The target was a carrier domain-containing protein from Bacteroidota.

Target sequence: MTKDEIKAEIKGVIEPYVMQKELLDNLSDEIQLIGDLKINSAHVVDIVLDIEEKYDITIDDESINKMNTIGEAIEVILEKMKKD

Starting nanobody, numbered sequentially along the chain: EVQLVESGGGLVQPGGSLRLSCAASGFFSDYPGIIHWVRRAPGKGEELVARIYARRGRTYYADSVKGRFTISADISKNTAYLQMNSLRVEDTAVYYCARLGFDEEDDGLYVYLDHWGQGTLVTVSS

Predicted starting complex, target first:
């Protein structure tokens, strides 16, 4: 899958956790899940688990710590898909 | 306050089975509710054996134990379990349960195992 395809799918995964939906209109790689999208930090783990289920991948604790922006999340997903 | 107490270790022959328990008082009332089983063998570092997100039932297993070990949880009893079947000598280790905790950062989340039990010894020997 391309990075753009993954970004579009991630938008759907994170949308239930974003209170102000207009924040999703221009998702650049630099957008922060907590700082910019205002996602509750406890729900970031739920997002990680939703991603694991969607792509049938395993995201270890170390990788969770590297998924704080949209771009970082895409890179972790791409990396884990190669290793599965 | 979260407290983790492992039990169920012992001596078993190769091919045998054991069931480990982790009494996790105060744990499943806290979000996100993730328990790891980690083992340490003599002369080796830590190995993540299994992980469970109890509220969603999602599990992970190390390749070395897939198909032989099953992690589970009973939220009403505040207890996680590790069913170990077809045990091998190389499974000999001290087994710990540990909780995944997290801290907020300015722009993200940092996760780590913040509470550990005392460990329970599993010895697989003929």
């Amino acid at each position: 899958m391309t990075k753009d395809e993954i970004k579009a799918e991630i938008k759907g995964v994170i949308e239930p956790y974003v209170m102000q939906k207009e924040l999703l209109d221009n998702l650049s790689d630099e957008i922060q899940l907590i700082g910019d999208l205002k996602i509750n930090s406890a729900h970031v783990v739920d997002i990680v688990l939703d991603i694991e289920e969607k792509y049938d991948i395993t995201i270890d604790d170390e990788s969770i710590n590297k998924m704080n922006t949209i771009g970082e999340a895409i890179e972790v997903i791409l990396e884990k898909m190669k290793k599965d | 306050e979260v407290q983790l107490v492992e039990s169920g270790g012992g001596l078993v022959q190769p091919g045998g089975s054991l069931r480990l328990s982790c009494a996790a008082s105060g744990f499943f009332s806290d979000y996100p509710g993730i328990i790891h089983w980690v083992r340490r063998a003599p002369g080796k570092g830590e190995e993540l054996v299994a992980r469970i997100y109890a509220r969603r039932g999602r599990t992970y297993y190390a390749d070395s134990v897939k198909g032989r070990f099953t992690i589970s949880a009973d939220i009403s009893k505040n207890t996680a379990y590790l069913q170990m079947n077809s045990l091998r000598v190389e499974d000999t280790a001290v087994y710990y349960c540990a909780r995944l905790g997290f801290d907020e950062e300015d722009d993200g989340l940092y996760v780590y195992l913040d509470h550990w039990g005392q460990g329970t010894l599993v010895t697989v020997s003929s």

All structures and binding outcomes were computational predictions, not measurements.

## Step 1: Position 108

The first replacement was G to R at position 108 in the binder's CDR3, where glycine had only grazed target I34 and N68. With arginine in place, predicted affinity rose, and the variant became the parent sequence. R108 rested against target N68 and formed a salt bridge with E72, suggesting that its length and charge recruited surface beyond the reach of glycine.

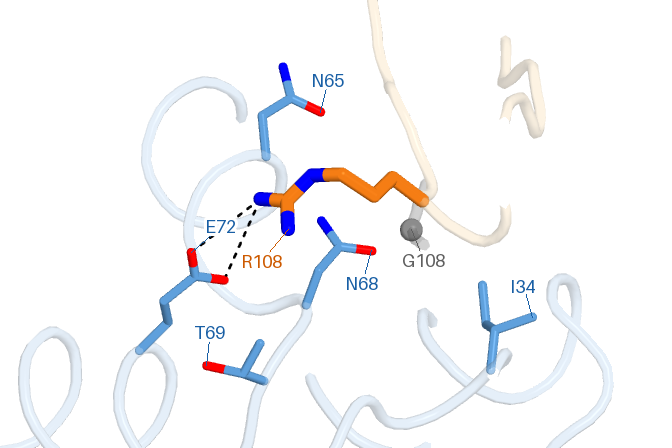
G to R at position 108, with the old residue gray, the new one orange, and target I34, N68 and E72 among those in blue. Here and below, any dashes link polar atoms that lie close in one sampled model; only those that persist from model to model count as bonds in the text.

## Step 2: Positions 53, 102 and 104

This step combined Y to V at position 53 in CDR2 with F to I at 102 and E to D at 104 in CDR3. On the target, the tyrosine had contacted D46 and L49, the phenylalanine A42, and the glutamate I34 and S41. Given these replacements, the variant was expected to surpass the parent sequence in binding, and all three were carried forward. V53 still met target L49, D104 kept a hydrogen bond to target S41, and I102 reached target V45 as well as A42. Smaller side chains may have fitted better, although their contributions were not separated here.

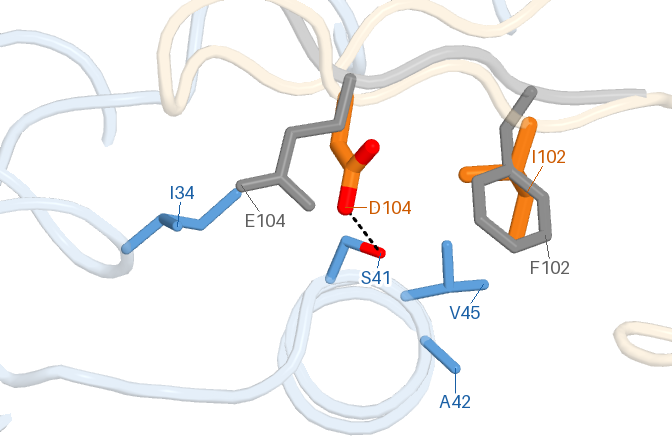
E to D at position 104 and F to I at 102, beside target I34, S41, A42 and V45.

## Step 3: Position 55

In CDR2, R to K at position 55 altered a residue that had formed a salt bridge with target D46. With lysine there, binding was presumably maintained, and the parent sequence was kept. K55 made no lasting contact, so the bridge appeared dispensable.

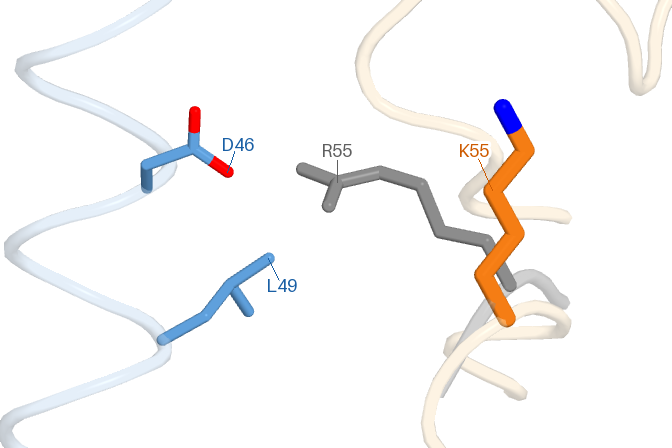
R to K at position 55, near target D46 and L49.

## Step 4: Positions 51, 58 and 108

R to H at position 51 and R to G at 58, both in CDR2, accompanied R to G at 108. On the target, the first arginine had engaged E52 and the I59 backbone, the second E52, D56 and the I57 backbone, and the third N68 and E72. Versus the parent sequence, this was probably a much weaker binder. H51 and G58 lost steady contact, and G108 only brushed the surface. Removing three positive charges opposite acidic residues was the likely cause.

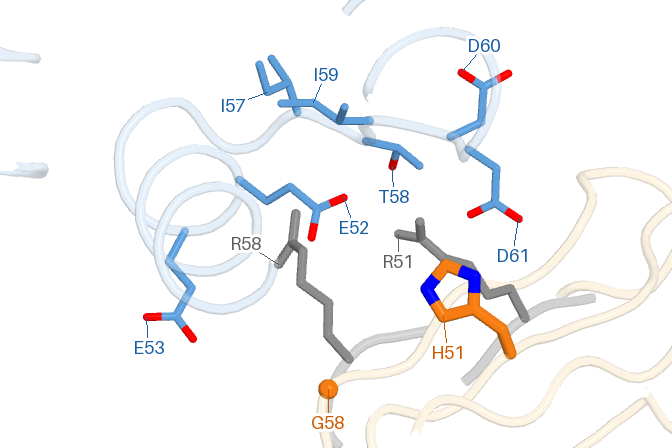
R to G at position 58 and R to H at 51, facing target E52, I57 and I59.

## Step 5: Positions 31, 54, 103 and 105

The replacements were Y to G at position 31 in CDR1, A to V at 54 in CDR2, and D to Y at 103 and E to I at 105 in CDR3. Only Y31 had steadily engaged the target, through packing and hydrogen bonds with A42 and D46. When they were introduced, the modelled complex was tighter, and all four entered the parent sequence. Of the new residues, only Y103 approached the target, grazing S41. Elsewhere, binder P32 gained contact with target L49, and binder D104 shifted from target S41 to I34. Shedding two negative charges may have eased repulsion from the acidic target, but no single replacement could be credited.

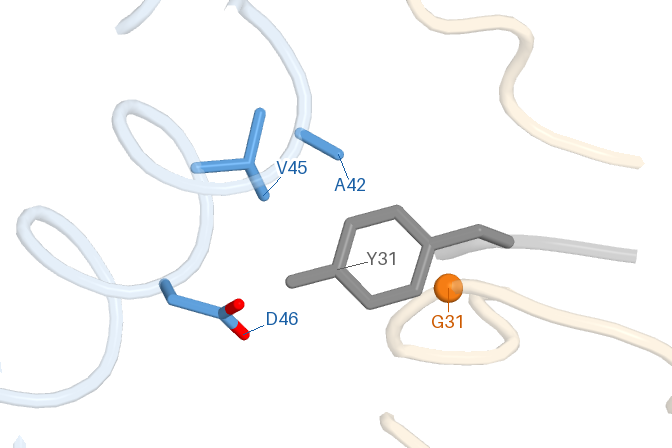
Y to G at position 31, beside target A42, V45 and D46.

## Step 6: Position 108

R to L at position 108 changed a residue whose only steady partner was now target N68. The predicted direction of binding was downward. L108 also lay against N68, so the contacts did not explain the decline, though positive charge may have helped even without a persistent salt bridge.

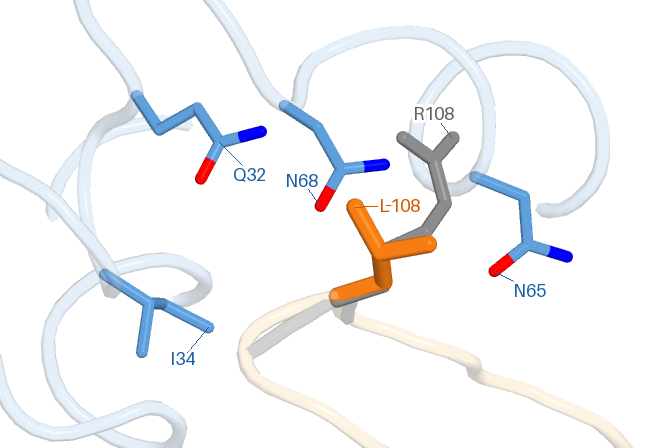
R to L at position 108, near target I34, N65 and N68.

## Step 7: Position 51

R to L at position 51 replaced the arginine that paired with target E52 and hydrogen-bonded to the I59 backbone. When leucine was put into the binder, computed affinity fell sharply. L51 found no steady partner, and binder R58 lost part of its hold on target E52. Leucine can supply neither charge nor side-chain hydrogen bonds, which this site apparently required.

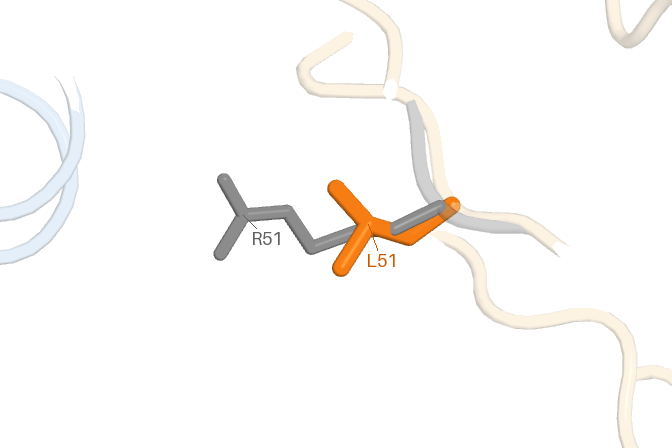
R to L at position 51, with the old binder laid onto the new pose and no target residue close enough to draw.

## Step 8: Position 111

V to I at position 111 enlarged a CDR3 residue that sat against target D61 and I64 and made a backbone hydrogen bond to N65. Given this replacement, the variant was expected to fall far short of the parent sequence in binding. I111 kept those contacts, but binder P32 and L109 parted from target L49 and V45, respectively. The extra carbon may have shifted the binder at a closely fitted site.

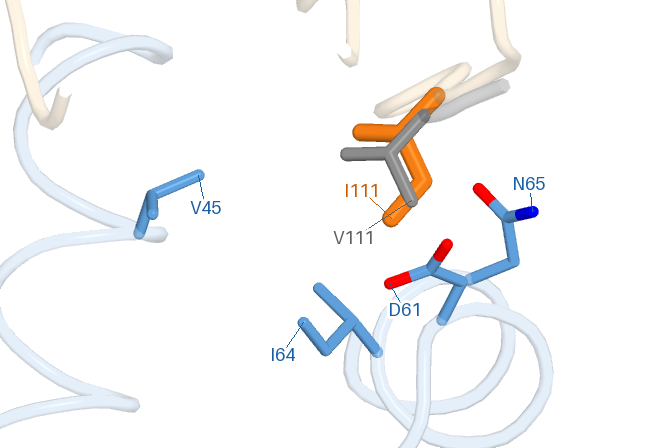
V to I at position 111, among target V45, D61, I64 and N65.

## Step 9: Positions 58, 102, 103 and 107

This step joined R to L at position 58, I to F at 102, Y to Q at 103 and D to N at 107 in CDR3. On the target, the arginine had held E52, D56 and I57, the isoleucine S41 and V45, and the aspartate I34 and G35, while the tyrosine skimmed S41. With these applied, binding was presumably greatly reduced. L58 touched only target E53 and F102 only target A42, while Q103 had no steady partner and N107 kept the old contacts. The lost salt bridges and the bulkier residue at 102 plausibly both contributed.

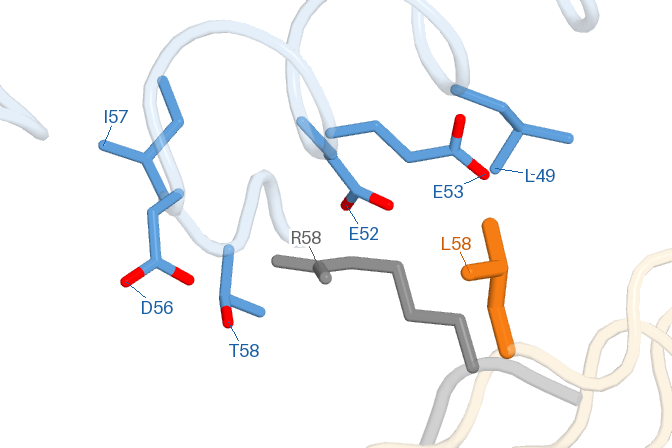
R to L at position 58, facing target E52, E53, D56 and I57.

## Step 10: Positions 102, 104 and 107

CDR3 received I to Y at position 102, D to S at 104 and D to F at 107. Together, the old residues had covered target I34, G35, S41 and V45. Versus the parent sequence, the variant was probably the weaker binder. Y102 moved to target A42, S104 made only glancing contact, and F107 stayed on target I34 and G35. Removing negative charge was thus no guarantee of improvement, perhaps because the ring at 102 fitted poorly.

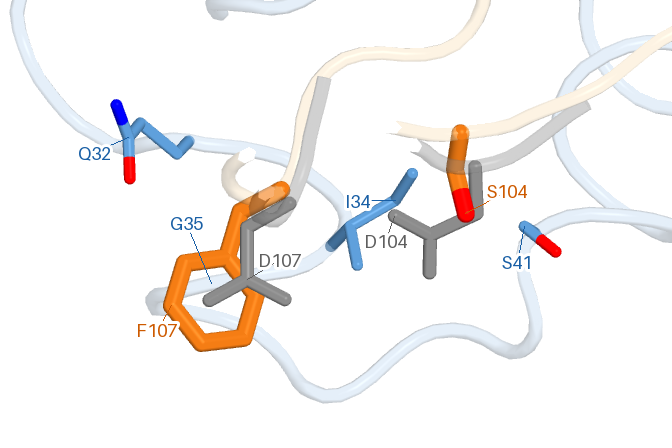
D to F at position 107 and D to S at 104, near target I34, G35 and S41.

## Step 11: Positions 32, 58 and 108

P to N at position 32 in CDR1 came with R to K at both 58 and 108. The proline had touched target L49, the first arginine target E52, D56 and I57, and the second target N68. When these were introduced, the predicted complex was much weaker. N32 lost contact, K58 met only target L49, and K108 barely reached the surface. Charge alone seemed insufficient, possibly because lysine lacks arginine's broad hydrogen-bonding group, although the loss of proline confounded the comparison.

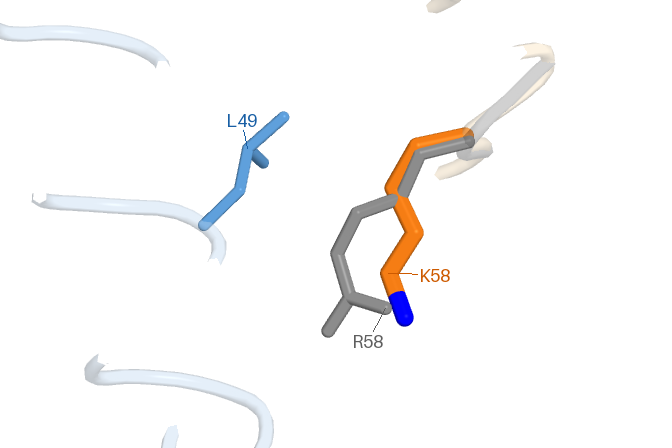
R to K at position 58 near target L49, with the old binder laid onto the new pose.

## Step 12: Positions 32, 103 and 110

The replacements were P to L at position 32, Y to S at 103 and Y to A at 110. The proline had rested on target L49, while the CDR3 tyrosines brushed target S41 and N65. The computed trend in binding was downward. L32 moved to target A42 and V45, S103 had no steady contact, and A110 remained marginal. Binder I102 lost target V45, suggesting that leucine may have crowded it out.

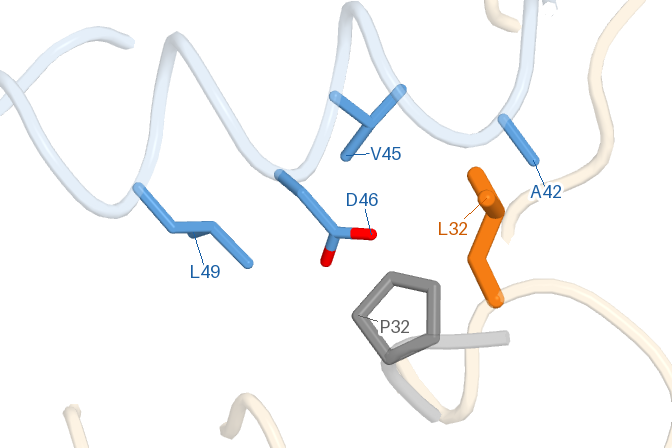
P to L at position 32, beside target A42, V45 and L49.

## Step 13: Position 56

R to Y at position 56 replaced a CDR2 residue that formed salt bridges with target D46, D50 and E53 and lay across L49. With tyrosine in the binder, predicted affinity dropped steeply. Y56 still touched L49 and hydrogen-bonded to D46, but the salt bridges vanished. A neutral ring probably could not compensate this cluster of negative charge.

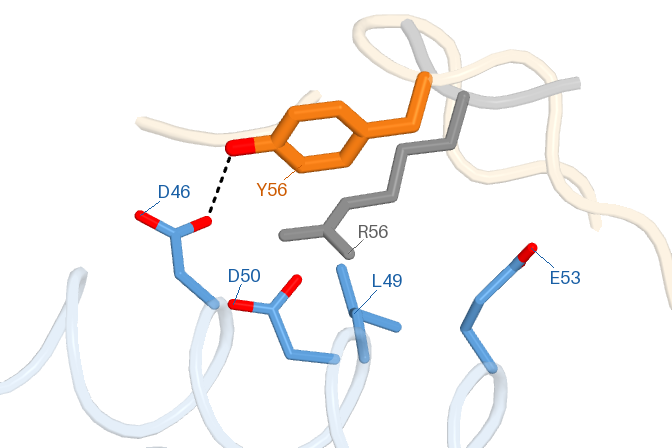
R to Y at position 56, facing target D46, L49, D50 and E53.

## Step 14: Positions 28, 102, 103 and 108

F to T at position 28 in CDR1 accompanied I to F at 102, Y to N at 103 and R to Q at 108. F28 had no steady partner, whereas the others together had touched target S41, V45 and N68. Given these replacements, binding was expected to fall short of that of the parent sequence. F102 exchanged target V45 for A42, Q108 stayed on target N68, and T28 and N103 made no lasting contact. Either the ring at 102 or the lost charge at 108 could have been responsible.

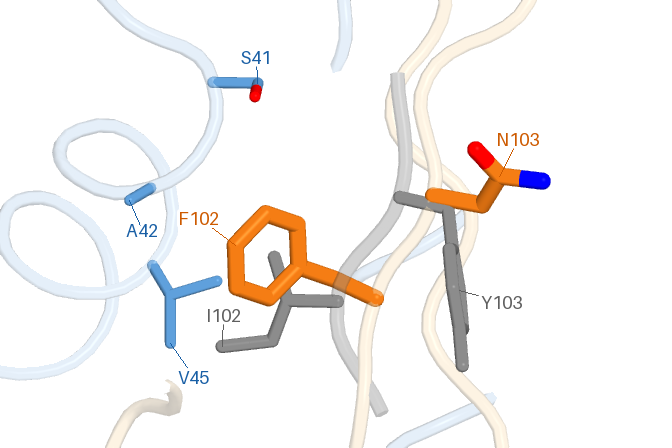
I to F at position 102 and Y to N at 103, near target S41, A42 and V45.

## Step 15: Positions 32, 51, 56 and 103

This step combined P to A at position 32, R to S at 51, R to K at 56 and Y to R at 103. The arginines had paired with target D46, D50, E52 and E53, the proline had met target L49, and the tyrosine had grazed target S41. With these applied, binding was presumably much reduced. The binder could not be placed reliably, so no new contacts could be assigned, though the loss of R51 was a plausible contributor given step 7.

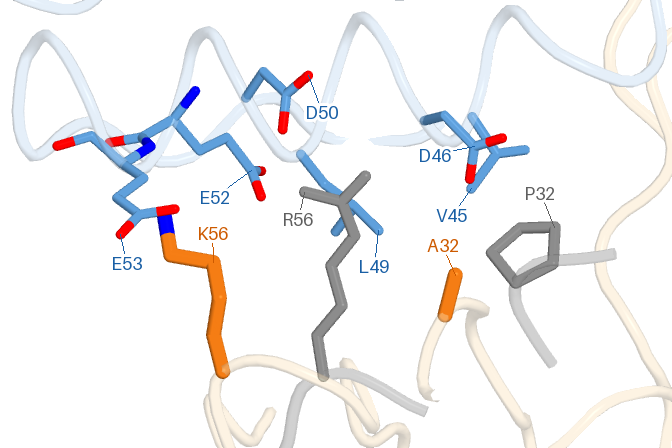
R to K at position 56 and P to A at 32, with target D46, L49, D50 and E53.

## Step 16: Position 102

I to F at position 102 was made alone, where isoleucine had packed against target S41 and V45. Versus the parent sequence, the variant was probably a far weaker binder. F102 retained only V45, and binder L109 also lost target S41. This suggested that a compact, branched side chain suited this helical surface better than a ring.

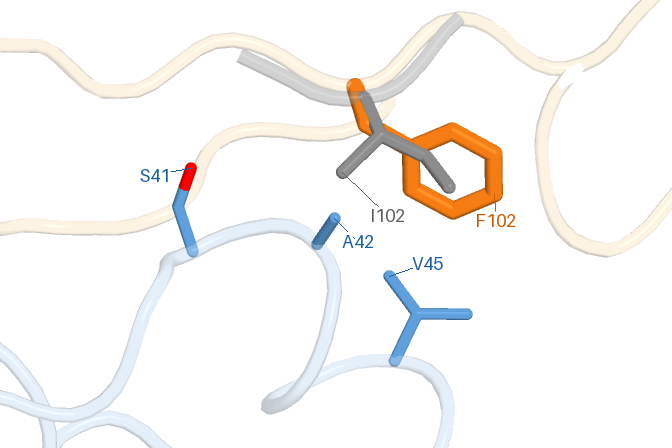
I to F at position 102, beside target S41, A42 and V45.

## The resulting design

The best design arose at step 5 and carried the replacements of steps 1, 2 and 5. It was predicted to bind far better than the starting nanobody, with moderate confidence in the modelled interface.

Final sequence: EVQLVESGGGLVQPGGSLRLSCAASGFFSDGPGIIHWVRRAPGKGEELVARIVVRRGRTYYADSVKGRFTISADISKNTAYLQMNSLRVEDTAVYYCARLGIYDIDDRLYVYLDHWGQGTLVTVSS

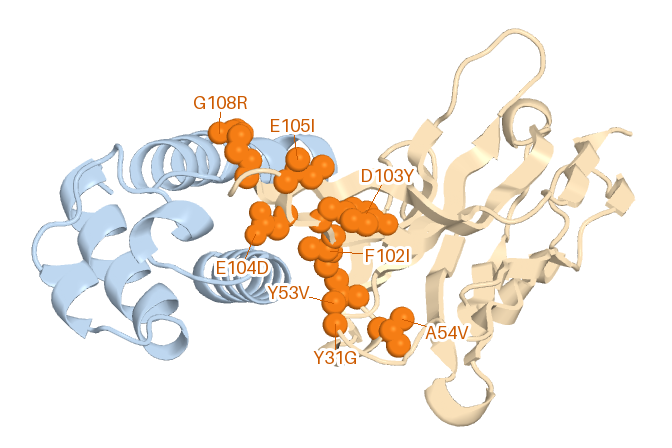
The final complex, with the target pale blue, the binder pale orange and side chains differing from the start as orange spheres.

The predictions favored arginine at binder positions 51, 56 and 58, supplying charge and hydrogen bonds to the target's acidic stretch from D46 to D56 and the adjoining backbone. In CDR3, they favored isoleucine at 102 against target S41 and V45, valine at 111 against target D61 and I64, and arginine at 108 beside target N68. Binder position 55 tolerated lysine, while the case for proline at 32 rested only on combined replacements. The changes to avoid, according to these models, were neutral residues in place of the interface arginines, an aromatic ring at 102 and added bulk at 111.